User: The target is a BTB domain-containing protein from birds (Neognathae), possibly just one domain of it, and the binder is a nanobody.

Target sequence: MGGRVQISFPQHAAALLESLNLLRLEGKFCDVHVHVGGRIFPAHKSVLAAASPFFHDKLLLQDGARLLLPPAIDPDAFEGLLHLIYSGHGGGAGVPVGGSGGIL

Starting nanobody: QVQLQESGGGLVQAGGSLRLSCAVSGSDFRIHEMDWYRQAPGKQRELVASLYRNGSTEYADSVKGRFTITRDNAKNTVYLQMNSLKPEDTAVYYCHAIVSGRTRGGELESYWGQGTQVTVSS

Here is the predicted structure of the unmutated complex.
């Protein structure tokens, strides 16, 4: 019985993402405030950039703690996009295609 | 809760100056960030200036060098000094406060004033 013990963490990615979403919802360890129509959503730059080529490019060009989205973007639709990014559950069809953000 | 009251708006000729004030009141708040927004008729509200708790500031490109946001902690008042005013600066100006660190459903709590009209004639 010497051999090695294999340790695995099934659901590691899902568990990690869930923990990151709880941190986001509590505003913890966030390094960007996304401004949408006067509403403000703390988030993690690394998560946004990893999930979205749009945010990847935007955050490389914008070096700051604030990301100001165009006023045409619906804040409720953006909130739904954040949930999708952090959870993978895309129940909403409200993500605007014609504005910044598109289908990510 | 937090209440914001703007004052100091009015009619001014192009090239002139105005100073807006935002009096902050309430018994259960710590302000993380104070902003000024403006909304011209038929346009969407736009961010003009921000003052962070650490004293740093940010400005929209359209007002850089002409507008200055400052704070007087003894009076619980935030100011927007507006110089070299242009007709394009005509708008209702709103004070906006972000309360420290606390989120509700992943959104920071924030409060708005009722606005003050600034009209710049040519």
């Amino acid at each position: 019985m010497g051999g090695r013990v294999q340790i695995s963490f099934p659901q590691h990615a899902a568990a990690l993402l869930e923990s990151l979403n709880l941190l986001r919802l509590e505003g913890k360890f966030c390094d960007v405030h996304v401004h949408v129509g006067g509403r403000i959503f703390p988030a993690h730059k690394s998560v946004l950039a990893a999930a979205s080529p749009f945010f990847h490019d935007k955050l490389l060009l914008q070096d700051g703690a604030r990301l100001l989205l165009p006023p045409a973007i619906d804040p409720d639709a953006f909130e739904g996009l954040l949930h999708l990014i952090y959870s993978g559950h895309g129940g909403g069809a409200g993500v605007p295609v014609g504005g910044s953000g598109g289908i990510l | 809760q937090v209440q914001l009251q703007e004052s100091g708006g009015g009619l001014v000729q192009a090239g002139g100056s105005l100073r807006l004030s935002c009096a902050v009141s309430g018994s259960d708040f710590r302000i993380h960030e104070m902003d000024w927004y403006r909304q011209a008729p038929g346009k969407q509200r736009e961010l003009v200036a921000s003052l962070y708790r650490n004293g740093s500031t940010e400005y929209a490109d359209s007002v850089k060098g002409r507008f200055t946001i400052t704070r007087d902690n003894a009076k619980n008042t935030v100011y927007l000094q507006m110089n070299s005013l242009k007709p394009e600066d005509t708008a209702v100006y709103y004070c906006h406060a972000i309360v420290s660190g606390r989120t509700r459903g992943g959104e920071l709590e924030s409060y708005w004033g009722q606005g003050t009209q600034v009209t710049v004639s040519s």

Where do they meet?

Model: The site spans target strands carrying His33, Arg39 to Pro42, and Arg66, plus a helical stretch around Leu25. The nanobody's CDR3 loop lies against target Leu25 and the Arg39 strand, while CDR1 and CDR2 gather around target Arg66. Numbering is sequential along each chain, not by an antibody scheme. All structures and binding effects here are computed predictions, not laboratory measurements.

Each trial alters the nanobody and is compared with the reference, meaning the best design so far.

User: How does p.Gly101Ile fare against the starting design?

Model: It is predicted to fare worse, so the reference stays. Gly101 in CDR3 makes no lasting target contact, yet with isoleucine the nanobody cannot be placed reliably. The contacts don't explain this, though the loop may need glycine's flexibility.

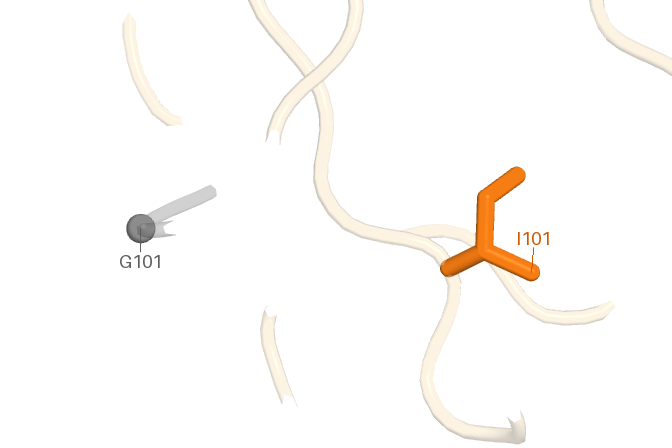
The p.Gly101Ile change is overlaid on the earlier pose, old side chain gray and new orange, with no target residue (otherwise blue) near enough to draw. The close-ups each come from a single predicted structure, whose polar contacts are dashed; the text goes by what most predictions agree on, which may be fewer bonds.

User: Does p.Tyr52Phe give the target a stronger partner?

Model: Yes, a stronger one in the prediction, and it becomes the reference. Tyr52 in CDR2 hydrogen-bonds to target Arg66, whereas phenylalanine, lacking the hydroxyl, rests against it. Nanobody Asp35 gains a salt bridge to that arginine, and nanobody Leu47 loses contact with it. Removing the hydroxyl may free the arginine to pair with a charged partner.

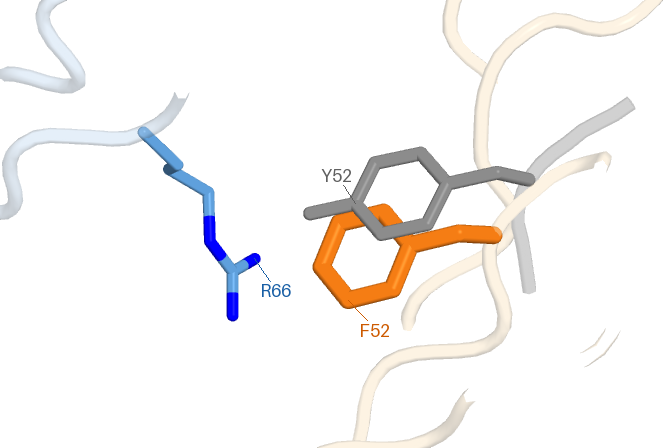
The p.Tyr52Phe change is shown with target Arg66.

User: After p.Ser110Gly, does binding go down?

Model: Yes, predicted binding goes down, and serine stays. Ser110 in CDR3 only grazes target Gly38 and Ile40, but the glycine variant has no dependable placement. With so little contact to lose, a looser backbone is a plausible cause.

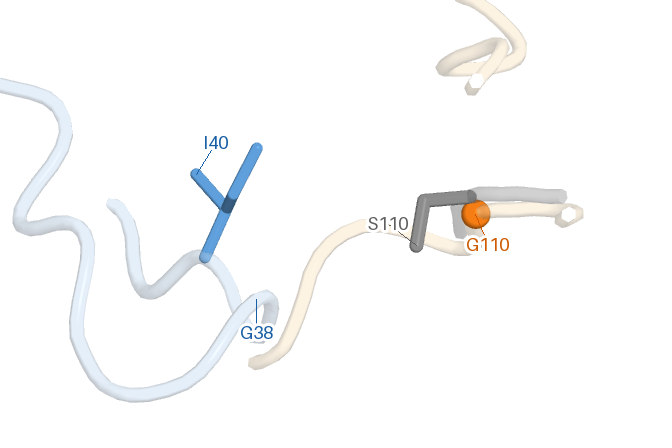
The p.Ser110Gly change is shown with target Gly38 and Ile40.

User: Predict the direction in which p.Gly105Arg shifts affinity.

Model: Upward; predicted affinity rises sharply, making this the reference. Gly105 in CDR3 just brushes target Leu25 and Glu79. Arginine lies against that leucine and forms a salt bridge with target Glu26. Its long chain and positive tip seem well suited to a hydrophobic residue beside an acidic one.

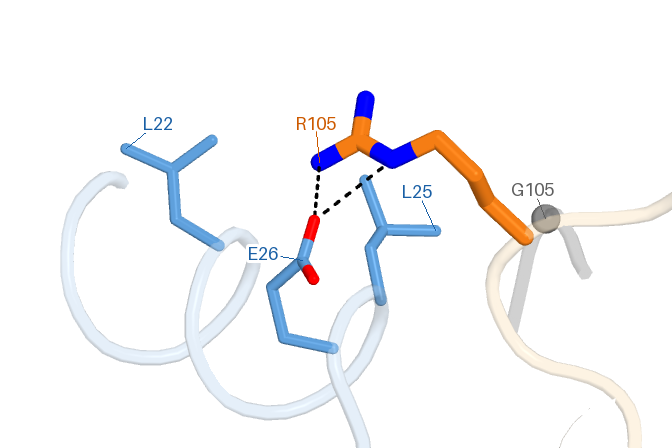
The p.Gly105Arg change is shown with target Leu22, Leu25 and Glu26.

User: How does p.Gly106Val compare with the reference?

Model: It is predicted to fare far worse and is dropped. The backbone of Gly106 in CDR3 hydrogen-bonds to the backbone of target Leu25. With valine, no convincing complex emerges. A branched side chain probably obstructs this close approach or disfavors the bend it requires.

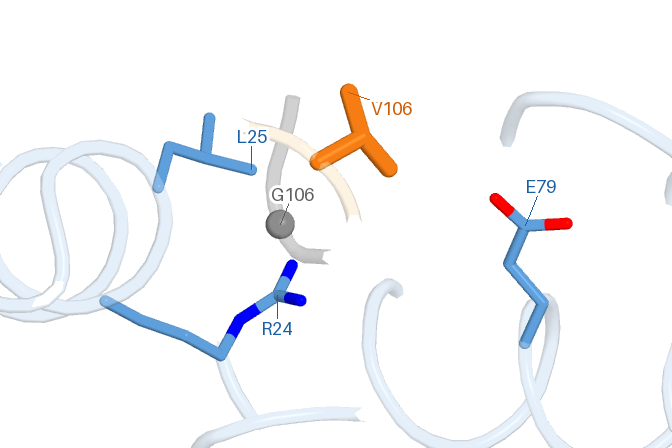
The p.Gly106Val change is shown with target Arg24, Leu25 and Glu79.

User: Does p.Glu107Val make a stronger partner?

Model: No, a much weaker one is predicted, so glutamate stays. Glu107 in CDR3 lies against target Arg39 and Phe41 and forms a salt bridge with that arginine, despite the like charge of target Glu79 nearby. Valine keeps the packing but loses the bridge, which probably contributes to the drop.

Elsewhere, nanobody Ser110 gains a backbone hydrogen bond with target Gly38. However, the nanobody loses Glu33's hydrogen bond to target His33, Phe52's contact with target Ala65, and Glu58's salt bridge to target Arg66.

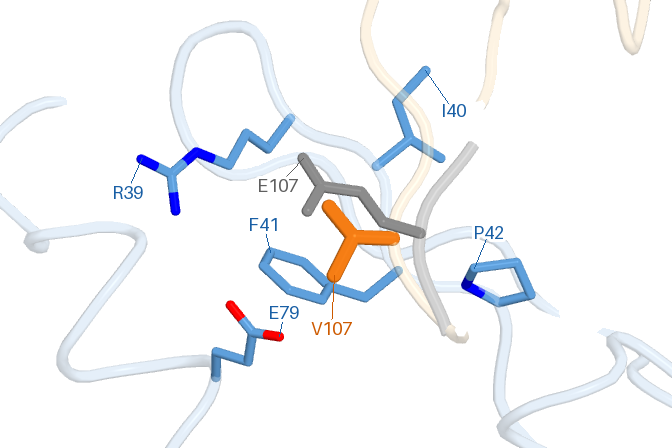
The p.Glu107Val change is shown with target Arg39, Phe41 and Glu79.

User: Does binding fall after p.Ser50Lys?

Model: Yes, computed binding falls steeply, and the reference holds. Ser50 in CDR2 hydrogen-bonds to target Arg66, while the lysine variant finds no reliable position. A long, positive side chain would likely crowd and repel that arginine.

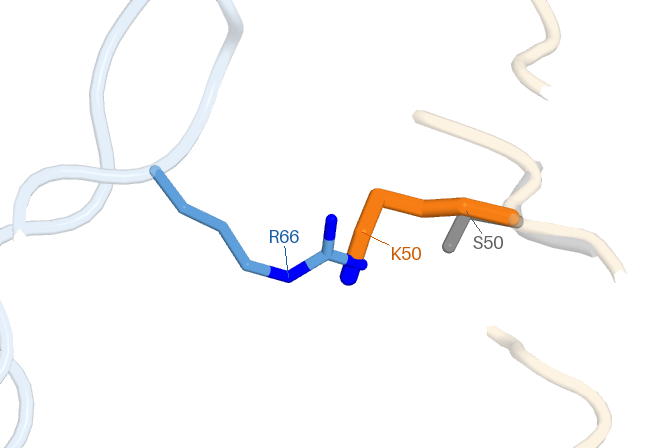
The p.Ser50Lys change is overlaid on the earlier pose beside target Arg66.

User: Which way does p.Glu107Met move affinity?

Model: Downward; expected affinity drops greatly, so it is not kept. Methionine preserves this CDR3 position's contact with target Arg39 and Phe41 but cannot form the salt bridge. As with valine, hydrophobic contact seems a poor substitute for the charge pair, even with any repulsion from target Glu79 removed.

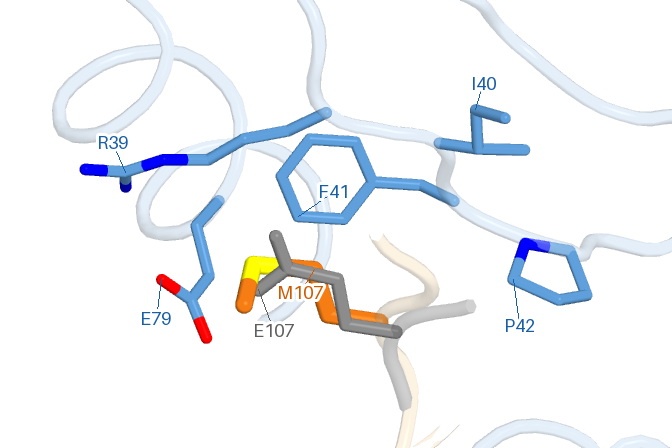
The p.Glu107Met change is shown with target Arg39, Phe41 and Glu79.

User: How does p.Asp35Glu fare?

Model: It fares worse in the prediction, and aspartate stays. Either acid at this CDR1 position forms a salt bridge with target Arg66, so the contacts don't explain the difference. Glutamate's extra length may simply fit less comfortably.

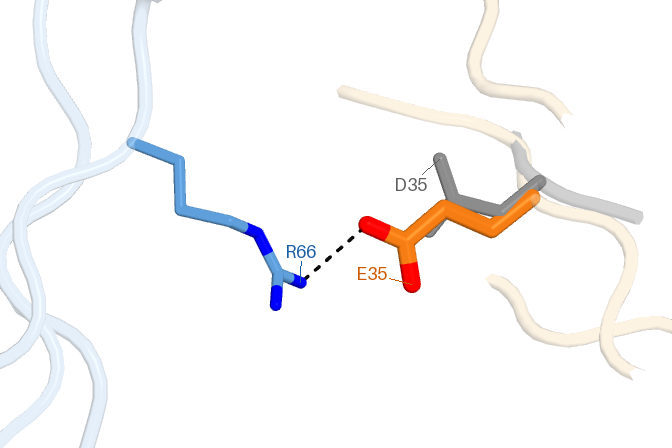
The p.Asp35Glu change is shown with target Arg66.

User: Does p.Arg105Ser give the target a stronger partner?

Model: No, a roughly equivalent one is predicted, and the reference keeps Arg105. Serine gives up the packing against target Leu25 and the bridge to target Glu26, only skimming that leucine and target Glu79. However, its CDR3 neighbor Arg104 now lies against Glu26 and takes over the bridge. This suggests that either loop position can supply the useful positive charge.

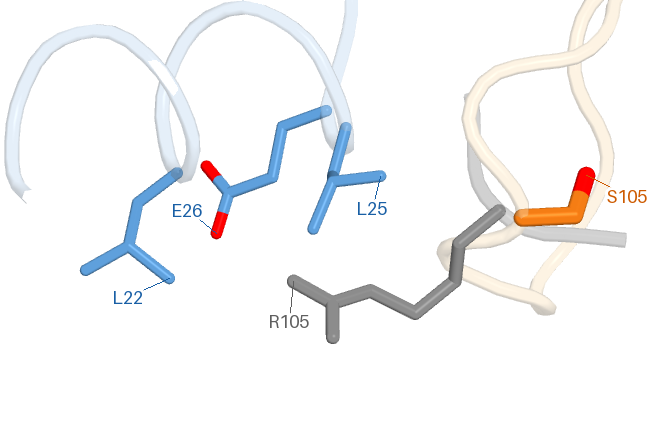
The p.Arg105Ser change is shown with target Leu22, Leu25 and Glu26.

User: After p.Leu108Phe, does binding go down?

Model: Yes, modelled binding goes far down, so leucine stays. Leu108 in CDR3 nestles among target His33, Ile40 and Pro42, sharing a backbone hydrogen bond with that isoleucine. Phenylalanine leaves the binding arrangement uncertain. Its rigid ring is probably too large for the space.

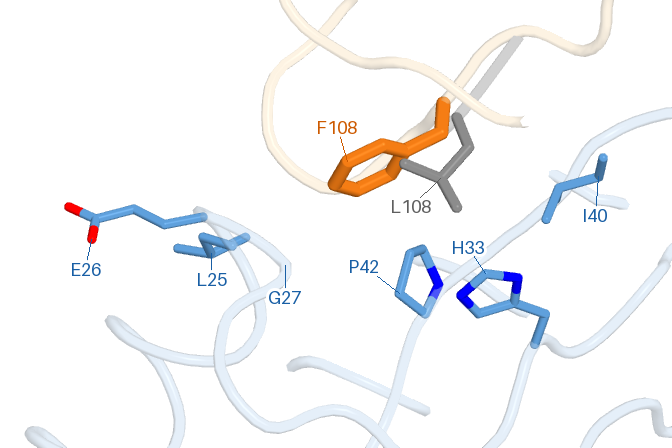
The p.Leu108Phe change is shown with target residues including His33, Ile40 and Pro42.

User: Predict how p.Glu107Asp shifts affinity.

Model: Downward; a large drop is predicted, and the change is discarded. Aspartate keeps the negative charge, yet gives no trustworthy complex. Charge alone therefore seems insufficient: CDR3 may need glutamate's length to bridge to target Arg39 while lying against target Phe41.

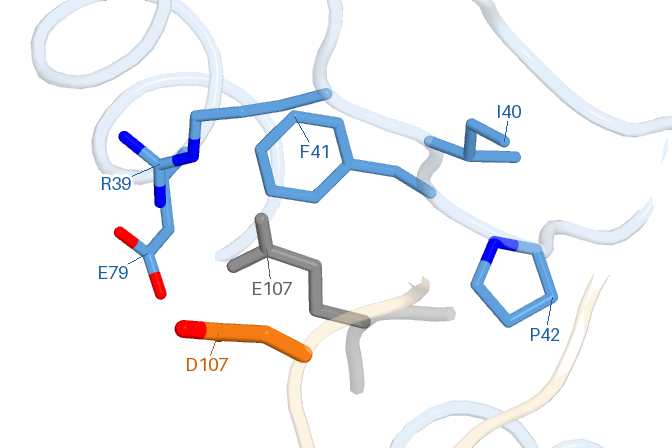
The p.Glu107Asp change is overlaid on the earlier pose near target Arg39, Phe41 and Glu79.

User: How does p.Glu107Lys fare against the reference?

Model: Far worse, by prediction, so Glu107 remains. Lysine puts a positive charge where the nanobody's acid pairs with target Arg39, and the variant cannot be positioned with confidence. Repulsion from that arginine plausibly outweighs any attraction to target Glu79.

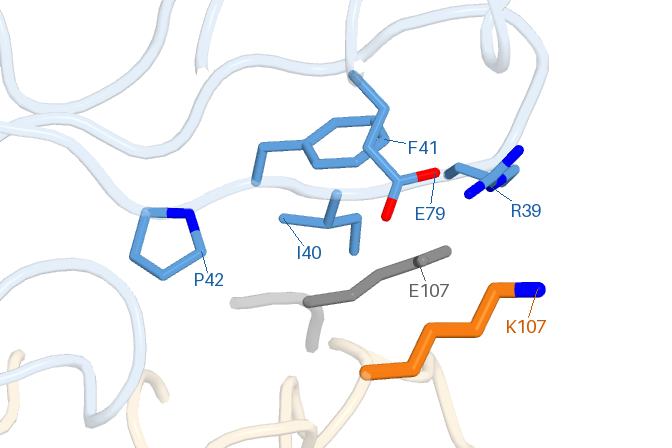
The p.Glu107Lys change is overlaid on the earlier pose near target Arg39, Phe41 and Glu79.

User: Do p.Arg102Pro and p.Ser110Pro together make a stronger partner?

Model: Yes, a stronger partner is predicted, and both CDR3 changes enter the reference. Position 102 has no persistent target contact before or after. At 110, serine's faint touch on target Ile40 becomes packing by the proline ring. Prolines also restrict the backbone and may steady the loop, but this trial cannot assign the gain to either change.

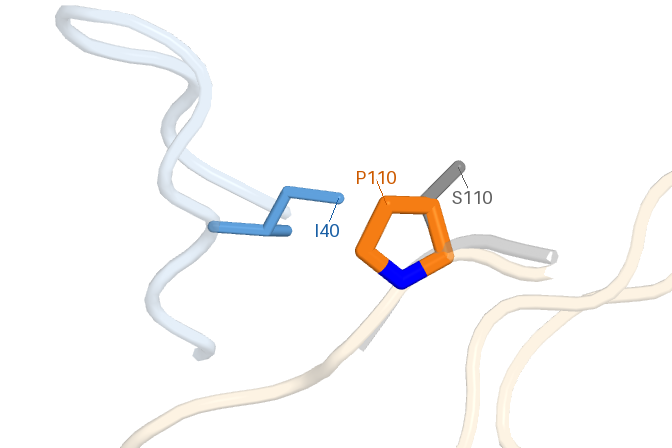
The p.Ser110Pro change is shown with target Ile40.

User: Does binding decline with p.His32Leu?

Model: Yes, predicted binding declines sharply, and histidine stays. In the reference, His32 in CDR1 rests against target Gly27, whereas leucine merely grazes target His33. Nanobody Glu33 also loses its packing against target His33, and nanobody Arg105 its bridge to target Glu26. The histidine ring may help seat both loops.

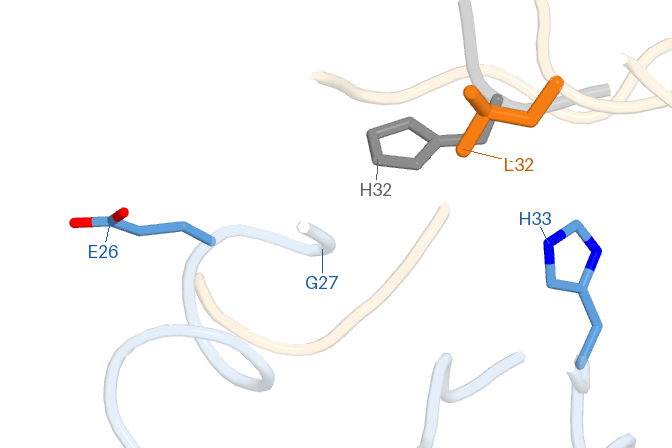
The p.His32Leu change is shown with target Glu26, Gly27 and His33.

User: Which way do p.Asn54Ser and p.Glu109Ser together shift affinity?

Model: Neither way; expected affinity is about unchanged, and the reference stands. Position 54 in CDR2 and position 109 in CDR3 make no stable target contact in either form, which probably explains their tolerance.

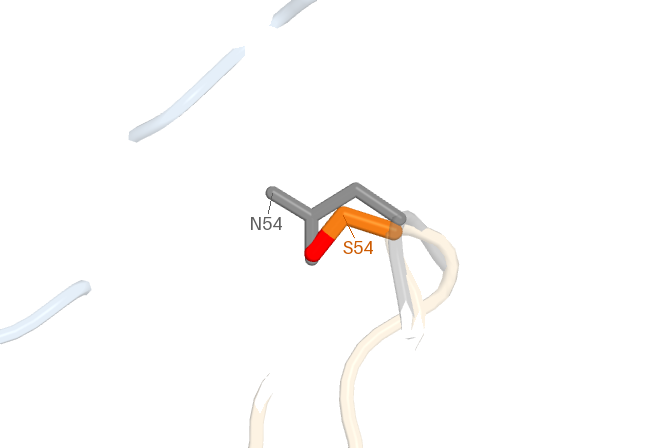
The p.Asn54Ser change is shown with no target residue near enough to draw.

User: How does p.His32Lys fare?

Model: It is predicted to fare far worse and is not adopted. Lysine replaces the CDR1 histidine's packing against target Gly27 with a hydrogen bond to that residue's backbone. A new hydrogen bond need not be a gain. Taken with the leucine result, this suggests that the ring's fit matters more.

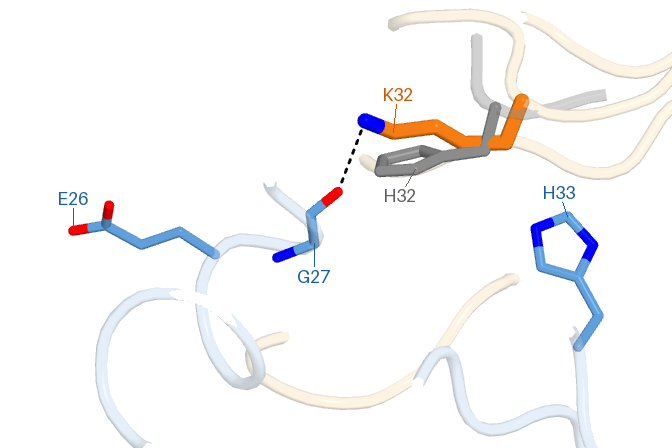
The p.His32Lys change is shown with target Glu26, Gly27 and His33.

User: Does p.Thr103Gly give a stronger partner?

Model: No, the computed result is about equivalent, so threonine stays. In the starting design, Thr103 in CDR3 hydrogen-bonds to the backbone of target Leu25, but in the reference it has no sustained contact. Neither does glycine, so there seems little to lose.

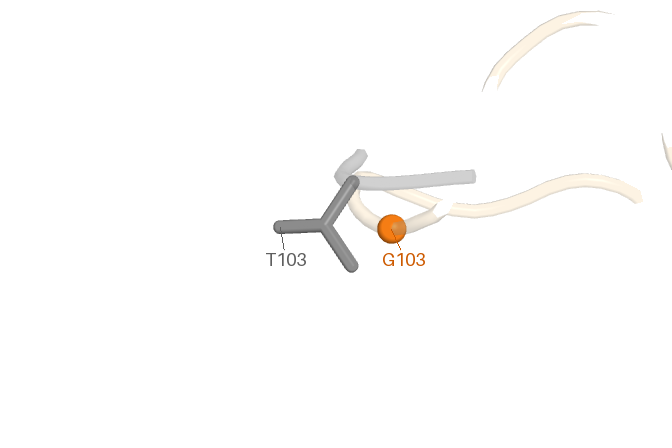
The p.Thr103Gly change is shown with no target residue near enough to draw.

User: After p.His32Lys with p.Ser56Asn, does binding go down?

Model: Yes, predicted binding drops greatly, and neither change is kept. Nanobody His32 contacts target Gly27, while Ser56 in CDR2 has no regular target partner. The double variant has no reliable placement. Since p.His32Lys alone is very unfavorable, it is the likely cause, and the separate effect of p.Ser56Asn is unknown.

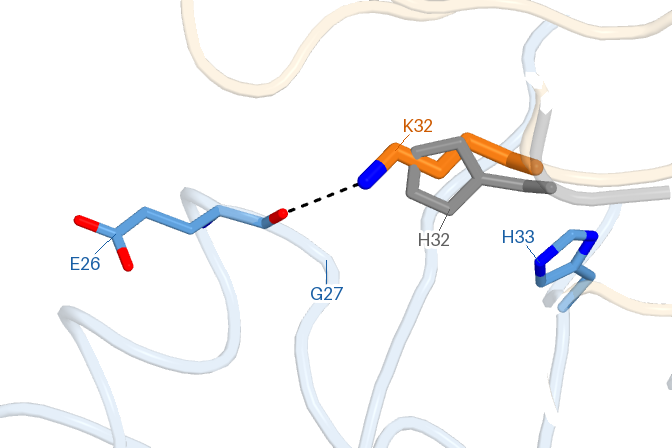
The p.His32Lys change is shown with target Glu26, Gly27 and His33.

User: Which design is best overall?

Model: The one carrying p.Tyr52Phe, p.Arg102Pro, p.Gly105Arg and p.Ser110Pro. It is predicted to bind far better than the start, and its interface is modelled with confidence.

Final nanobody: QVQLQESGGGLVQAGGSLRLSCAVSGSDFRIHEMDWYRQAPGKQRELVASLFRNGSTEYADSVKGRFTITRDNAKNTVYLQMNSLKPEDTAVYYCHAIVSGPTRRGELEPYWGQGTQVTVSS

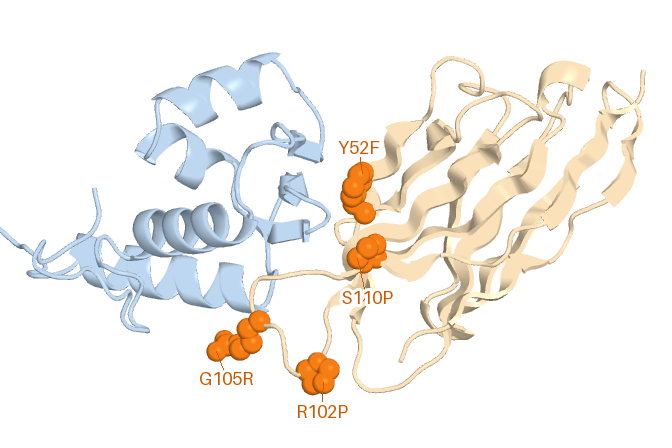
The whole final complex shows the target in pale blue and the nanobody in pale orange, with side chains that differ from the start as orange spheres.

User: What does this target want from a binder?

Model: The predictions favor surrounding target Arg66 with the nanobody's acidic Glu33, Asp35 and Glu58 and its small, polar Ser50. Phenylalanine is preferred to tyrosine at nanobody position 52, where it ends up against target Ala65, and histidine at 32, against target Gly27.

In CDR3, they favor Gly106 for backbone bonding to target Leu25, Glu107 for the charge and reach to meet target Arg39, and Leu108 for its fit among target His33, Ile40 and Pro42. They also favor an arginine, at 105 or 104, paired with target Glu26, and the prolines at 102 and 110 taken together.

Nanobody positions 54, 103 and 109 tolerate the changes tried. The predictions argue against added bulk at 101, 106 or 108, lysine at 50, leucine or lysine at 32, a longer acid at 35, glycine at 110, and a shorter, hydrophobic or positive replacement for Glu107.